The target was the UPF0225 protein Hneap_1705, from Pseudomonadota.

Target sequence: MAERSCPCGSGRGYALCCGRFIDQGVLPETAEQLMRSRYTAFTQADEPYLLASWHASTRPPSLDLEQDEPTRWLGLRIDRVEAGGIGYAHGVVCFVARWRVGGGKAQRLVECSRFVKEQGRWFYVDGEIGSEQ

Starting binder sequence: QPPKMPGDHYFLLQQYMRNTRGFARKFVANPRSGEGAENARKFLKFAAKALEILRIFDPEGYREFDREFRELLAAVRRAA

The two are predicted to dock like this:
């Protein structure tokens, strides 16, 4: 069976990258690992993973990732990481995510996402969307 | 002053608005299909979800989408 590349763009196979966190229950050790895994979970419409990794203070009550027209994810690029490594309780990951819906225009999200580690687990809190020039 | 919209909410908003339009369109095109009642229900559900995000993060966008929602709702009601 051919192993697919991880959607997060790390260059590693899915099972050795985000699949560890999403499918095998390994806890991300860094904010960047969580960020990559949340992007991958969006590409898989994995609502339980997204909600479980969302900090309770900002978590929506539910997600409905059902689509009238399919989303085609075009990629993730990590631009900057501030803190968020082993030994930190806070981290920021700045990135660009791209996608398109149906035959529409490609869309971009440029964001610096904020993460916190509580009781050994990293959570996504919120972020600030960047403007393009 | 509204809080800035986080990126995950922005992505969800785009999807919910597209779904609102898409399910309204499907209902209007074939209201008596076996999927008709479900299409109308999904139209209402996703409109409510989009408007809630807009109400919090983008009040002007709320007014614009609410107007579009009312136009779609009128079309859905006419087709029913």

All structures and effects on binding were computed, and none was measured by experiment.

## Variant 1: P6S/Q15I/R32G

P6S/Q15I/R32G was predicted to make the starting design bind the target better. In the binder's opening loop, S6 kept proline's contact with target D126 and added a hydrogen bond to target Y124. In the first helix, Q15I exchanged a hydrogen bond with target T71 for packing against target Q67. Position 32 had no lasting target contact in either form. The contributions could not be separated, and all three mutations were carried forward.

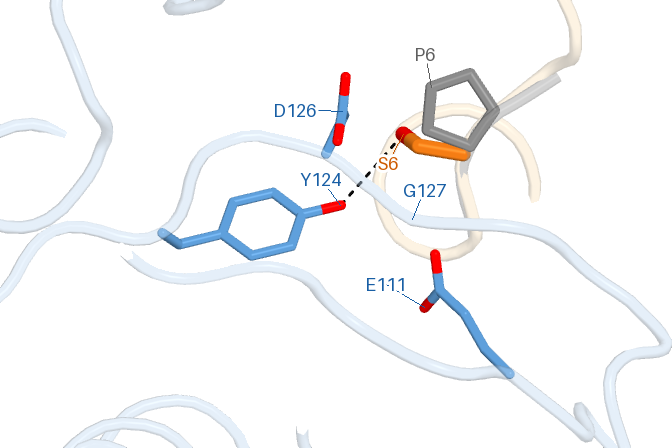
Binder mutation P6S near target Y124 and D126, with the old side chain gray, the new one orange and target residues blue. The close-ups each come from a single predicted structure, whose polar contacts are dashed; the text goes by what most predictions agree on, which may be fewer bonds.

## Variant 2: F11I/G22K/V28L

In the predictions, F11I/G22K/V28L seemed to diminish affinity. Binder F11, in the first helix, had rested against target F42, T71, W73 and W99, a largely aromatic patch. The smaller isoleucine kept F42 and W73 and reached L109, but lost the others. Binder K22 formed a salt bridge with target D68, while binder N19 lost its hydrogen bond to that residue's backbone. Position 28 stayed out of contact. The variant was dropped.

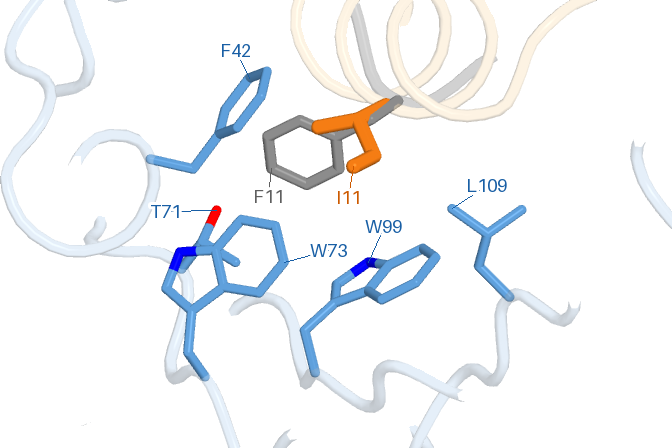
Binder mutation F11I with target F42, T71, W73, W99 and L109.

## Variant 3: F11I/G22K/A80Q

With F11I/G22K/A80Q, predicted affinity decreased relative to the best design so far. This time binder I11 touched target W73, W99 and L109, losing F42 and T71. Binder K22 again paired with target D68, and N19 again lost its backbone hydrogen bond there, while position 80 made no lasting contact. The repeated result suggested a cost from F11I, G22K or their combination in this arrangement. Variant 1 remained the parent.

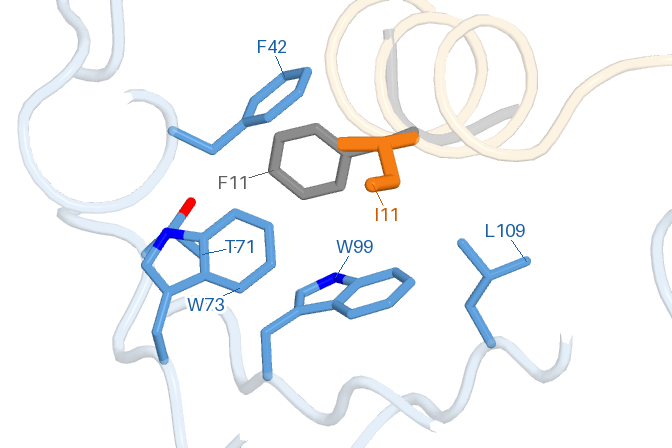
Binder mutation F11I beside target F42, W73, W99 and L109.

## Variant 4: F11G/F23M/K49R

When F11G/F23M/K49R was introduced, modelled binding weakened greatly, and the binder could no longer be placed reliably. Previously, binder F23 had lain against target D68, and K49, in the second helix, had hydrogen-bonded to target S62. Glycine at position 11 left no side chain to cover the target's aromatic patch and is also unfavorable in helices. That was a plausible but unproven cause, and the variant was discarded.

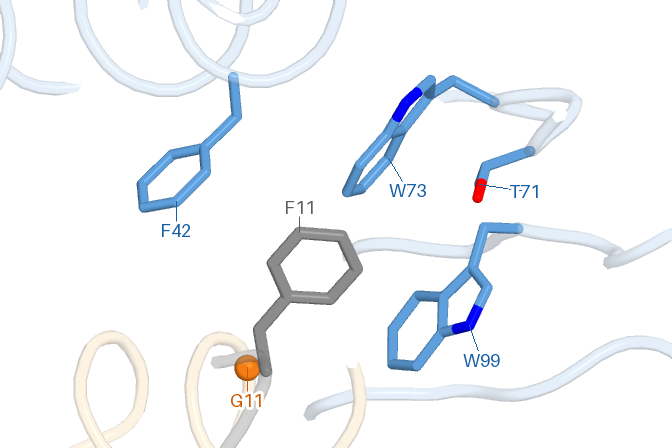
The site of binder mutation F11G, with target F42, T71, W73 and W99.

## Variant 5: F11I/K26R/E52K

The F11I/K26R/E52K variant was expected to bind far more tightly than the best design so far. The binder shifted on the target, and I11 now reached target F42, W73, W99 and L109 together. Binder H9 gained contacts with target P60 and L63, while S6 traded its hydrogen bond to target Y124 for packing against W54. Binder D8 was no longer close to the like-charged target E111.

K26R gave up a salt bridge with target D68, and binder K52 only grazed target D64. Since F11I had also appeared in two poorer variants, the gain probably depended on the combination and its new seating. This became the best design so far.

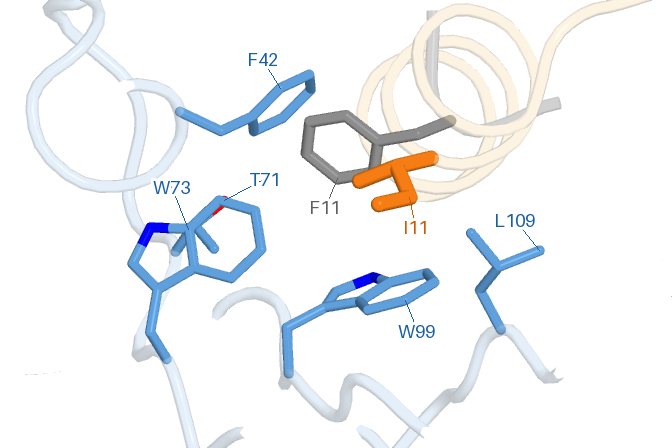
Binder mutation F11I among target F42, W73, W99 and L109.

## Variant 6: L12H/K45D

L12H/K45D was predicted to make the binder bind far worse, and no dependable complex emerged. Binder L12 had nestled against target F42, L63 and L65, a nonpolar surface likely to suit histidine poorly. In the second helix, K45 had formed a salt bridge with target E66, so aspartate put a negative charge where a positive one had been paired. Either change could have explained the loss, and neither was kept.

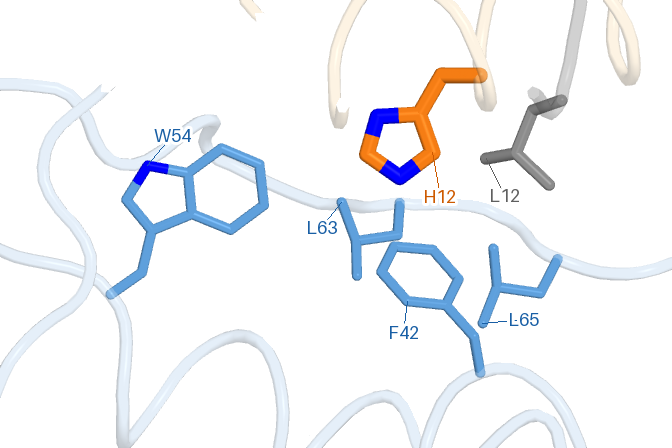
The site of binder mutation L12H, with target F42, W54, L63 and L65.

## Variant 7: K4N/I15M/R18E

K4N/I15M/R18E seemed to lower the computed affinity. Binder K4 had made a salt bridge with target E128 and a hydrogen bond to the G127 backbone, and asparagine kept neither. Binder E18 still touched target V101 but lost arginine's contact with Q107 and its hydrogen bond to the K105 backbone. Binder M15 preserved isoleucine's contacts with target T71, W73, W99 and V101 and added E69. The lost polar interactions were the likelier cause, and the variant was set aside.

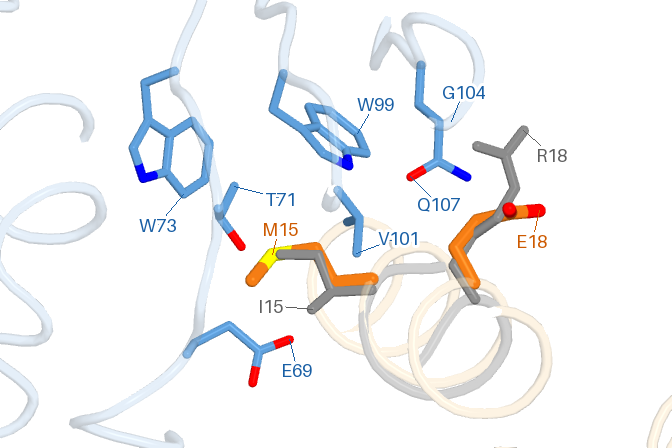
Binder mutations I15M and R18E with target E69, T71, W73, W99, V101 and Q107.

## Variant 8: Y16V/F46Y/K49R

With Y16V/F46Y/K49R, predicted affinity stayed about the same. Valine at binder position 16 lost tyrosine's hydrogen bonds to the backbone of target D64 and E66. In the second helix, Y46 replaced phenylalanine's packing against target E66 and E69 with a hydrogen bond to E69. Binder R49 formed salt bridges with target E66 and E69 and hydrogen-bonded to the D64 backbone, while K52 took over the salt bridge to D64. Gains and losses along this acidic loop may have cancelled, and variant 5 was retained.

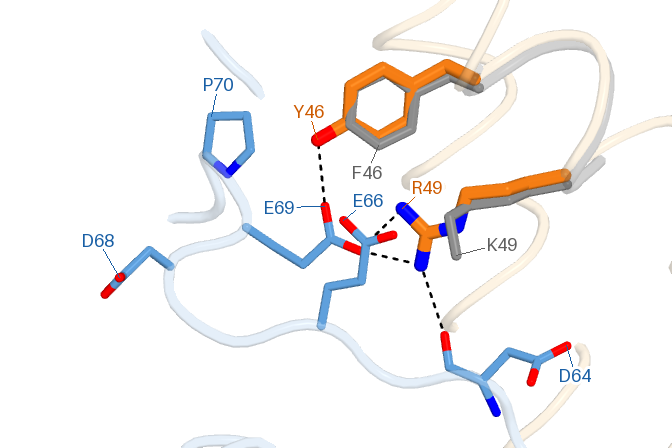
Binder mutations K49R and F46Y near target D64, E66 and E69.

## Variant 9: I15V/Y16M/K45V

Introducing I15V/Y16M/K45V sharply weakened modelled binding and left the binder's position uncertain. The mutations shortened the side chain facing target W73 and W99, removed the tyrosine that bonded to the target's acidic loop, and eliminated the charge paired with target E66. Variant 8 had tolerated losing Y16, though with possible compensation. As in variant 6, removing the positive charge at binder position 45 was a suspect, but it was not tested alone. Nothing was carried forward.

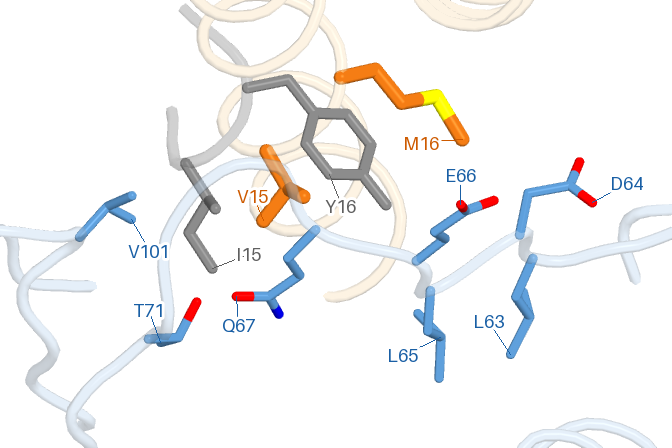
The sites of binder mutations I15V and Y16M, with target D64, E66, T71 and V101.

## Variant 10: D8F/K49N

The D8F/K49N variant was expected to bind far more weakly than the best design so far, and it yielded no trustworthy arrangement. Binder D8 had formed a salt bridge with target R38 while lying against F42 and W54. Phenylalanine could not pair with that arginine and may have been too bulky. K49N also removed the charge that engaged target D64 and E66. The variant, which disturbed charge pairing on both binder helices, was rejected.

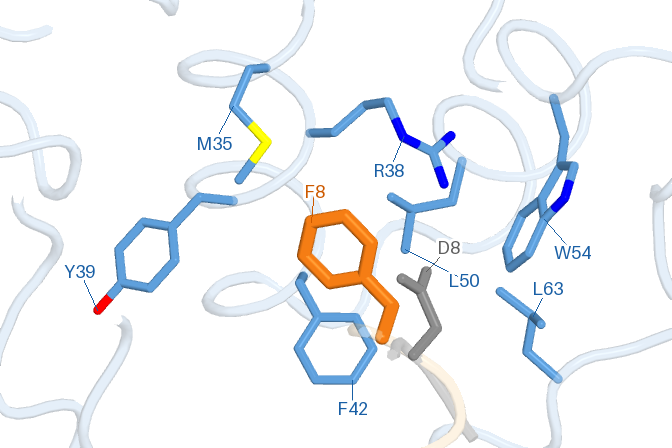
The site of binder mutation D8F, with target R38, F42 and W54.

## Variant 11: Q14D/I15V/R18L

Q14D/I15V/R18L was predicted to make little difference to binding. Binder D14 stayed against target W99, gained a hydrogen bond to it and reached Q107. Binder V15 kept only target V101 from isoleucine's contacts. Binder L18 lay against target V101 and Q107, as arginine had, but could not hydrogen-bond to the K105 backbone. The gains at position 14 may have offset these losses, and I15V was evidently not ruinous in every setting. Variant 5 stayed in place.

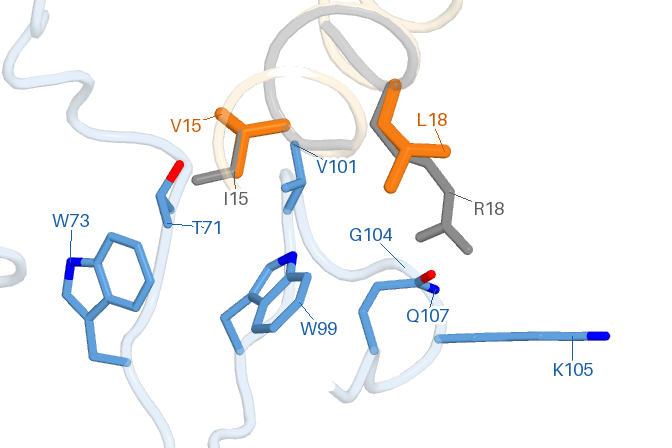
Binder mutations I15V and R18L with target W73, W99, V101, K105 and Q107.

## Variant 12: S6H/G7A

S6H/G7A seemed to diminish predicted affinity severely, with no reliable placement of the binder. Binder S6 had sat against target W54, and G7, at the start of the first helix, had lain just within reach of target L109, E111, Y124 and I129. Both mutations added bulk where the binder ran close to the target's strands, so crowding was a reasonable inference. Neither was kept.

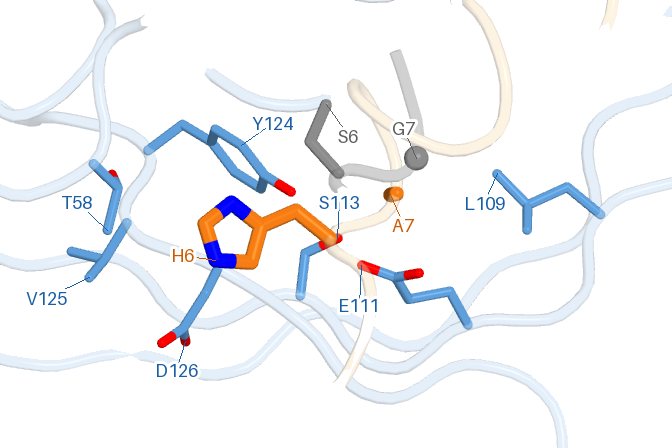
The sites of binder mutations S6H and G7A, with target L109, E111, Y124 and D126.

## Variant 13: K4R/Y16K

With K4R/Y16K, computed affinity decreased. Although it preserved the charge, binder R4 lost lysine's contacts with target G127 and E128. Binder K16 kept the hydrogen bond to the target D64 backbone and gained a salt bridge with D68, but lost tyrosine's contacts with E66. Elsewhere, binder L12 parted from target L63, and R18 lost its bond to the target K105 backbone. The new charge pair apparently did not repay these losses, and the variant was dropped.

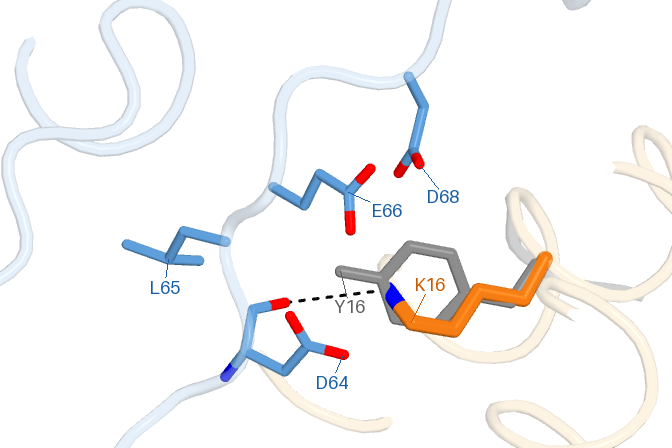
Binder mutation Y16K beside target D64, L65, E66 and D68.

## Variant 14: G22K/K45R

When G22K/K45R was introduced, modelled binding improved. Binder position 22, previously out of contact, now formed a salt bridge with target E69, and R45 maintained the one with target E66. Binder F23 and K42 also gained contacts with E69, by packing and by a salt bridge, respectively. In variants 2 and 3, K22 had paired with target D68 instead, so its value may have depended on the shifted seating or on R45. Both mutations entered the best design so far.

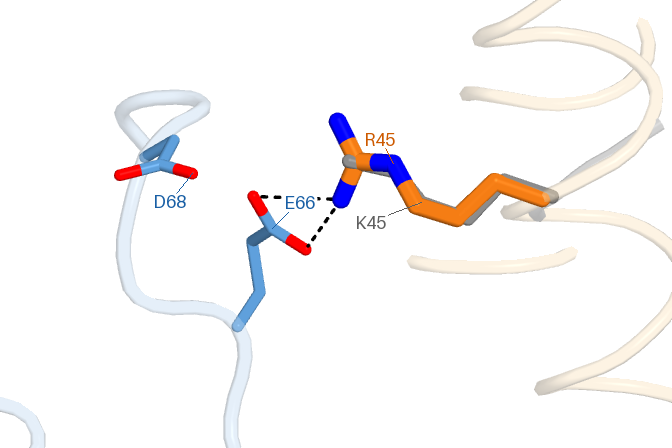
Binder mutation K45R near target E66 and D68.

## Variant 15: M5W/R18K/N19D

The M5W/R18K/N19D variant was expected to bind far more weakly than the best design so far. Binder W5 lay against target I129, which methionine had only brushed, and its backbone hydrogen-bonded to that of target G127. However, binder K18 lost arginine's contacts with target Q107 and K105, and D19 brought a negative charge near target D68. Binder I15 also lost target T71 and W73, and K4 approached the like-charged target R114. Poorer packing and repulsion probably combined, and the variant was discarded.

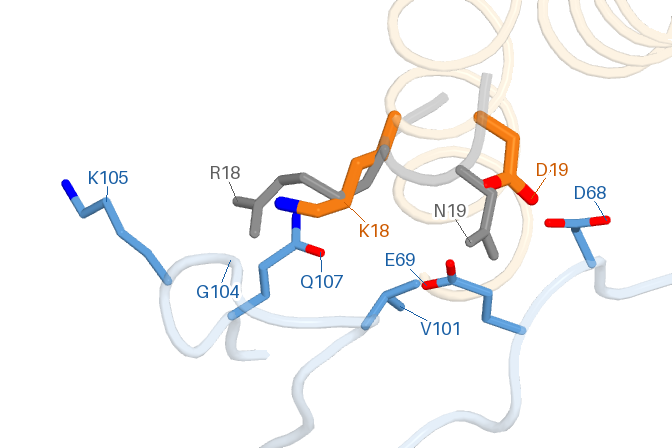
Binder mutations R18K and N19D with target D68, E69, V101, K105 and Q107.

## Variant 16: K4R/Y10I/K42R

K4R/Y10I/K42R was predicted to make the binder bind far worse. Yet binder R4 kept the hydrogen bond to the target G127 backbone, and I10 touched target L109 and I129 as tyrosine had. Binder R42 switched its salt bridge from target E69 to D68, and R18 lost its bond to the target K105 backbone. These modest changes did not explain so large a drop. Variant 14 remained the parent.

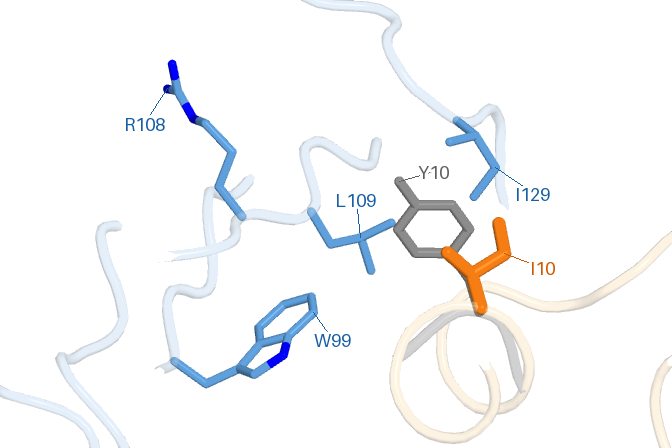
Binder mutation Y10I with target W99, R108, L109 and I129.

## Variant 17: Q14T/R18L/F23K

Q14T/R18L/F23K seemed to cut predicted affinity drastically, and the complex could not be modelled with confidence. Binder Q14 had contacted target W99, R18 had engaged target V101, K105 and Q107, and F23 had rested on target E69. R18L had been tolerated in variant 11 alongside Q14D, so the cause may have been the different residue at position 14, the loss of F23 or the combination. The variant was not kept.

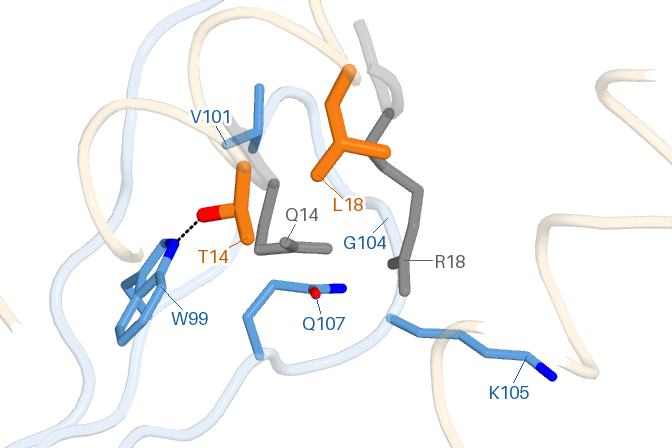
The sites of binder mutations R18L and Q14T, with target W99, V101, K105 and Q107.

## The resulting design

Variant 14 was the best overall, carrying P6S/F11I/Q15I/G22K/K26R/R32G/K45R/E52K. It was predicted to bind far better than the starting design, with a confidently modelled interface.

Final binder sequence: QPPKMSGDHYILLQIYMRNTRKFARRFVANPGSGEGAENARKFLRFAAKALKILRIFDPEGYREFDREFRELLAAVRRAA

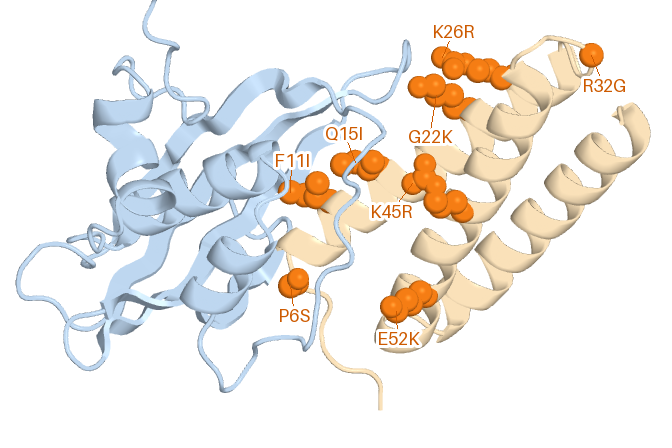
The final complex, with the target pale blue, the binder pale orange and side chains that differ from the start as orange spheres.

## What the target wanted

The predictions favored a nonpolar face on the binder's first helix. Binder I11, L12 and I15 covered the surface formed by target F42, L63, L65, W73, W99, V101 and L109, with binder Y10 alongside on target L109 and I129. Nearby, they favored small residues at binder positions 6 and 7 and an aspartate at position 8 to pair with target R38.

Along the target's acidic loop, they favored positive side chains, with binder K22 and K42 facing target E69, R45 facing E66 and K49 facing D64. Binder Y16 and R18 added hydrogen bonds to the target backbone, though each could be replaced alongside other changes without a net predicted loss.

Changes to avoid, judging from variants that always combined mutations, were glycine at binder position 11, histidine at 12, added bulk at 6 to 8, loss of positive charge at 45 or 49, and new acidic residues facing the acidic loop. An added salt bridge did not guarantee better predicted binding, and the same mutation could fare differently depending on its partners and on how the binder sat.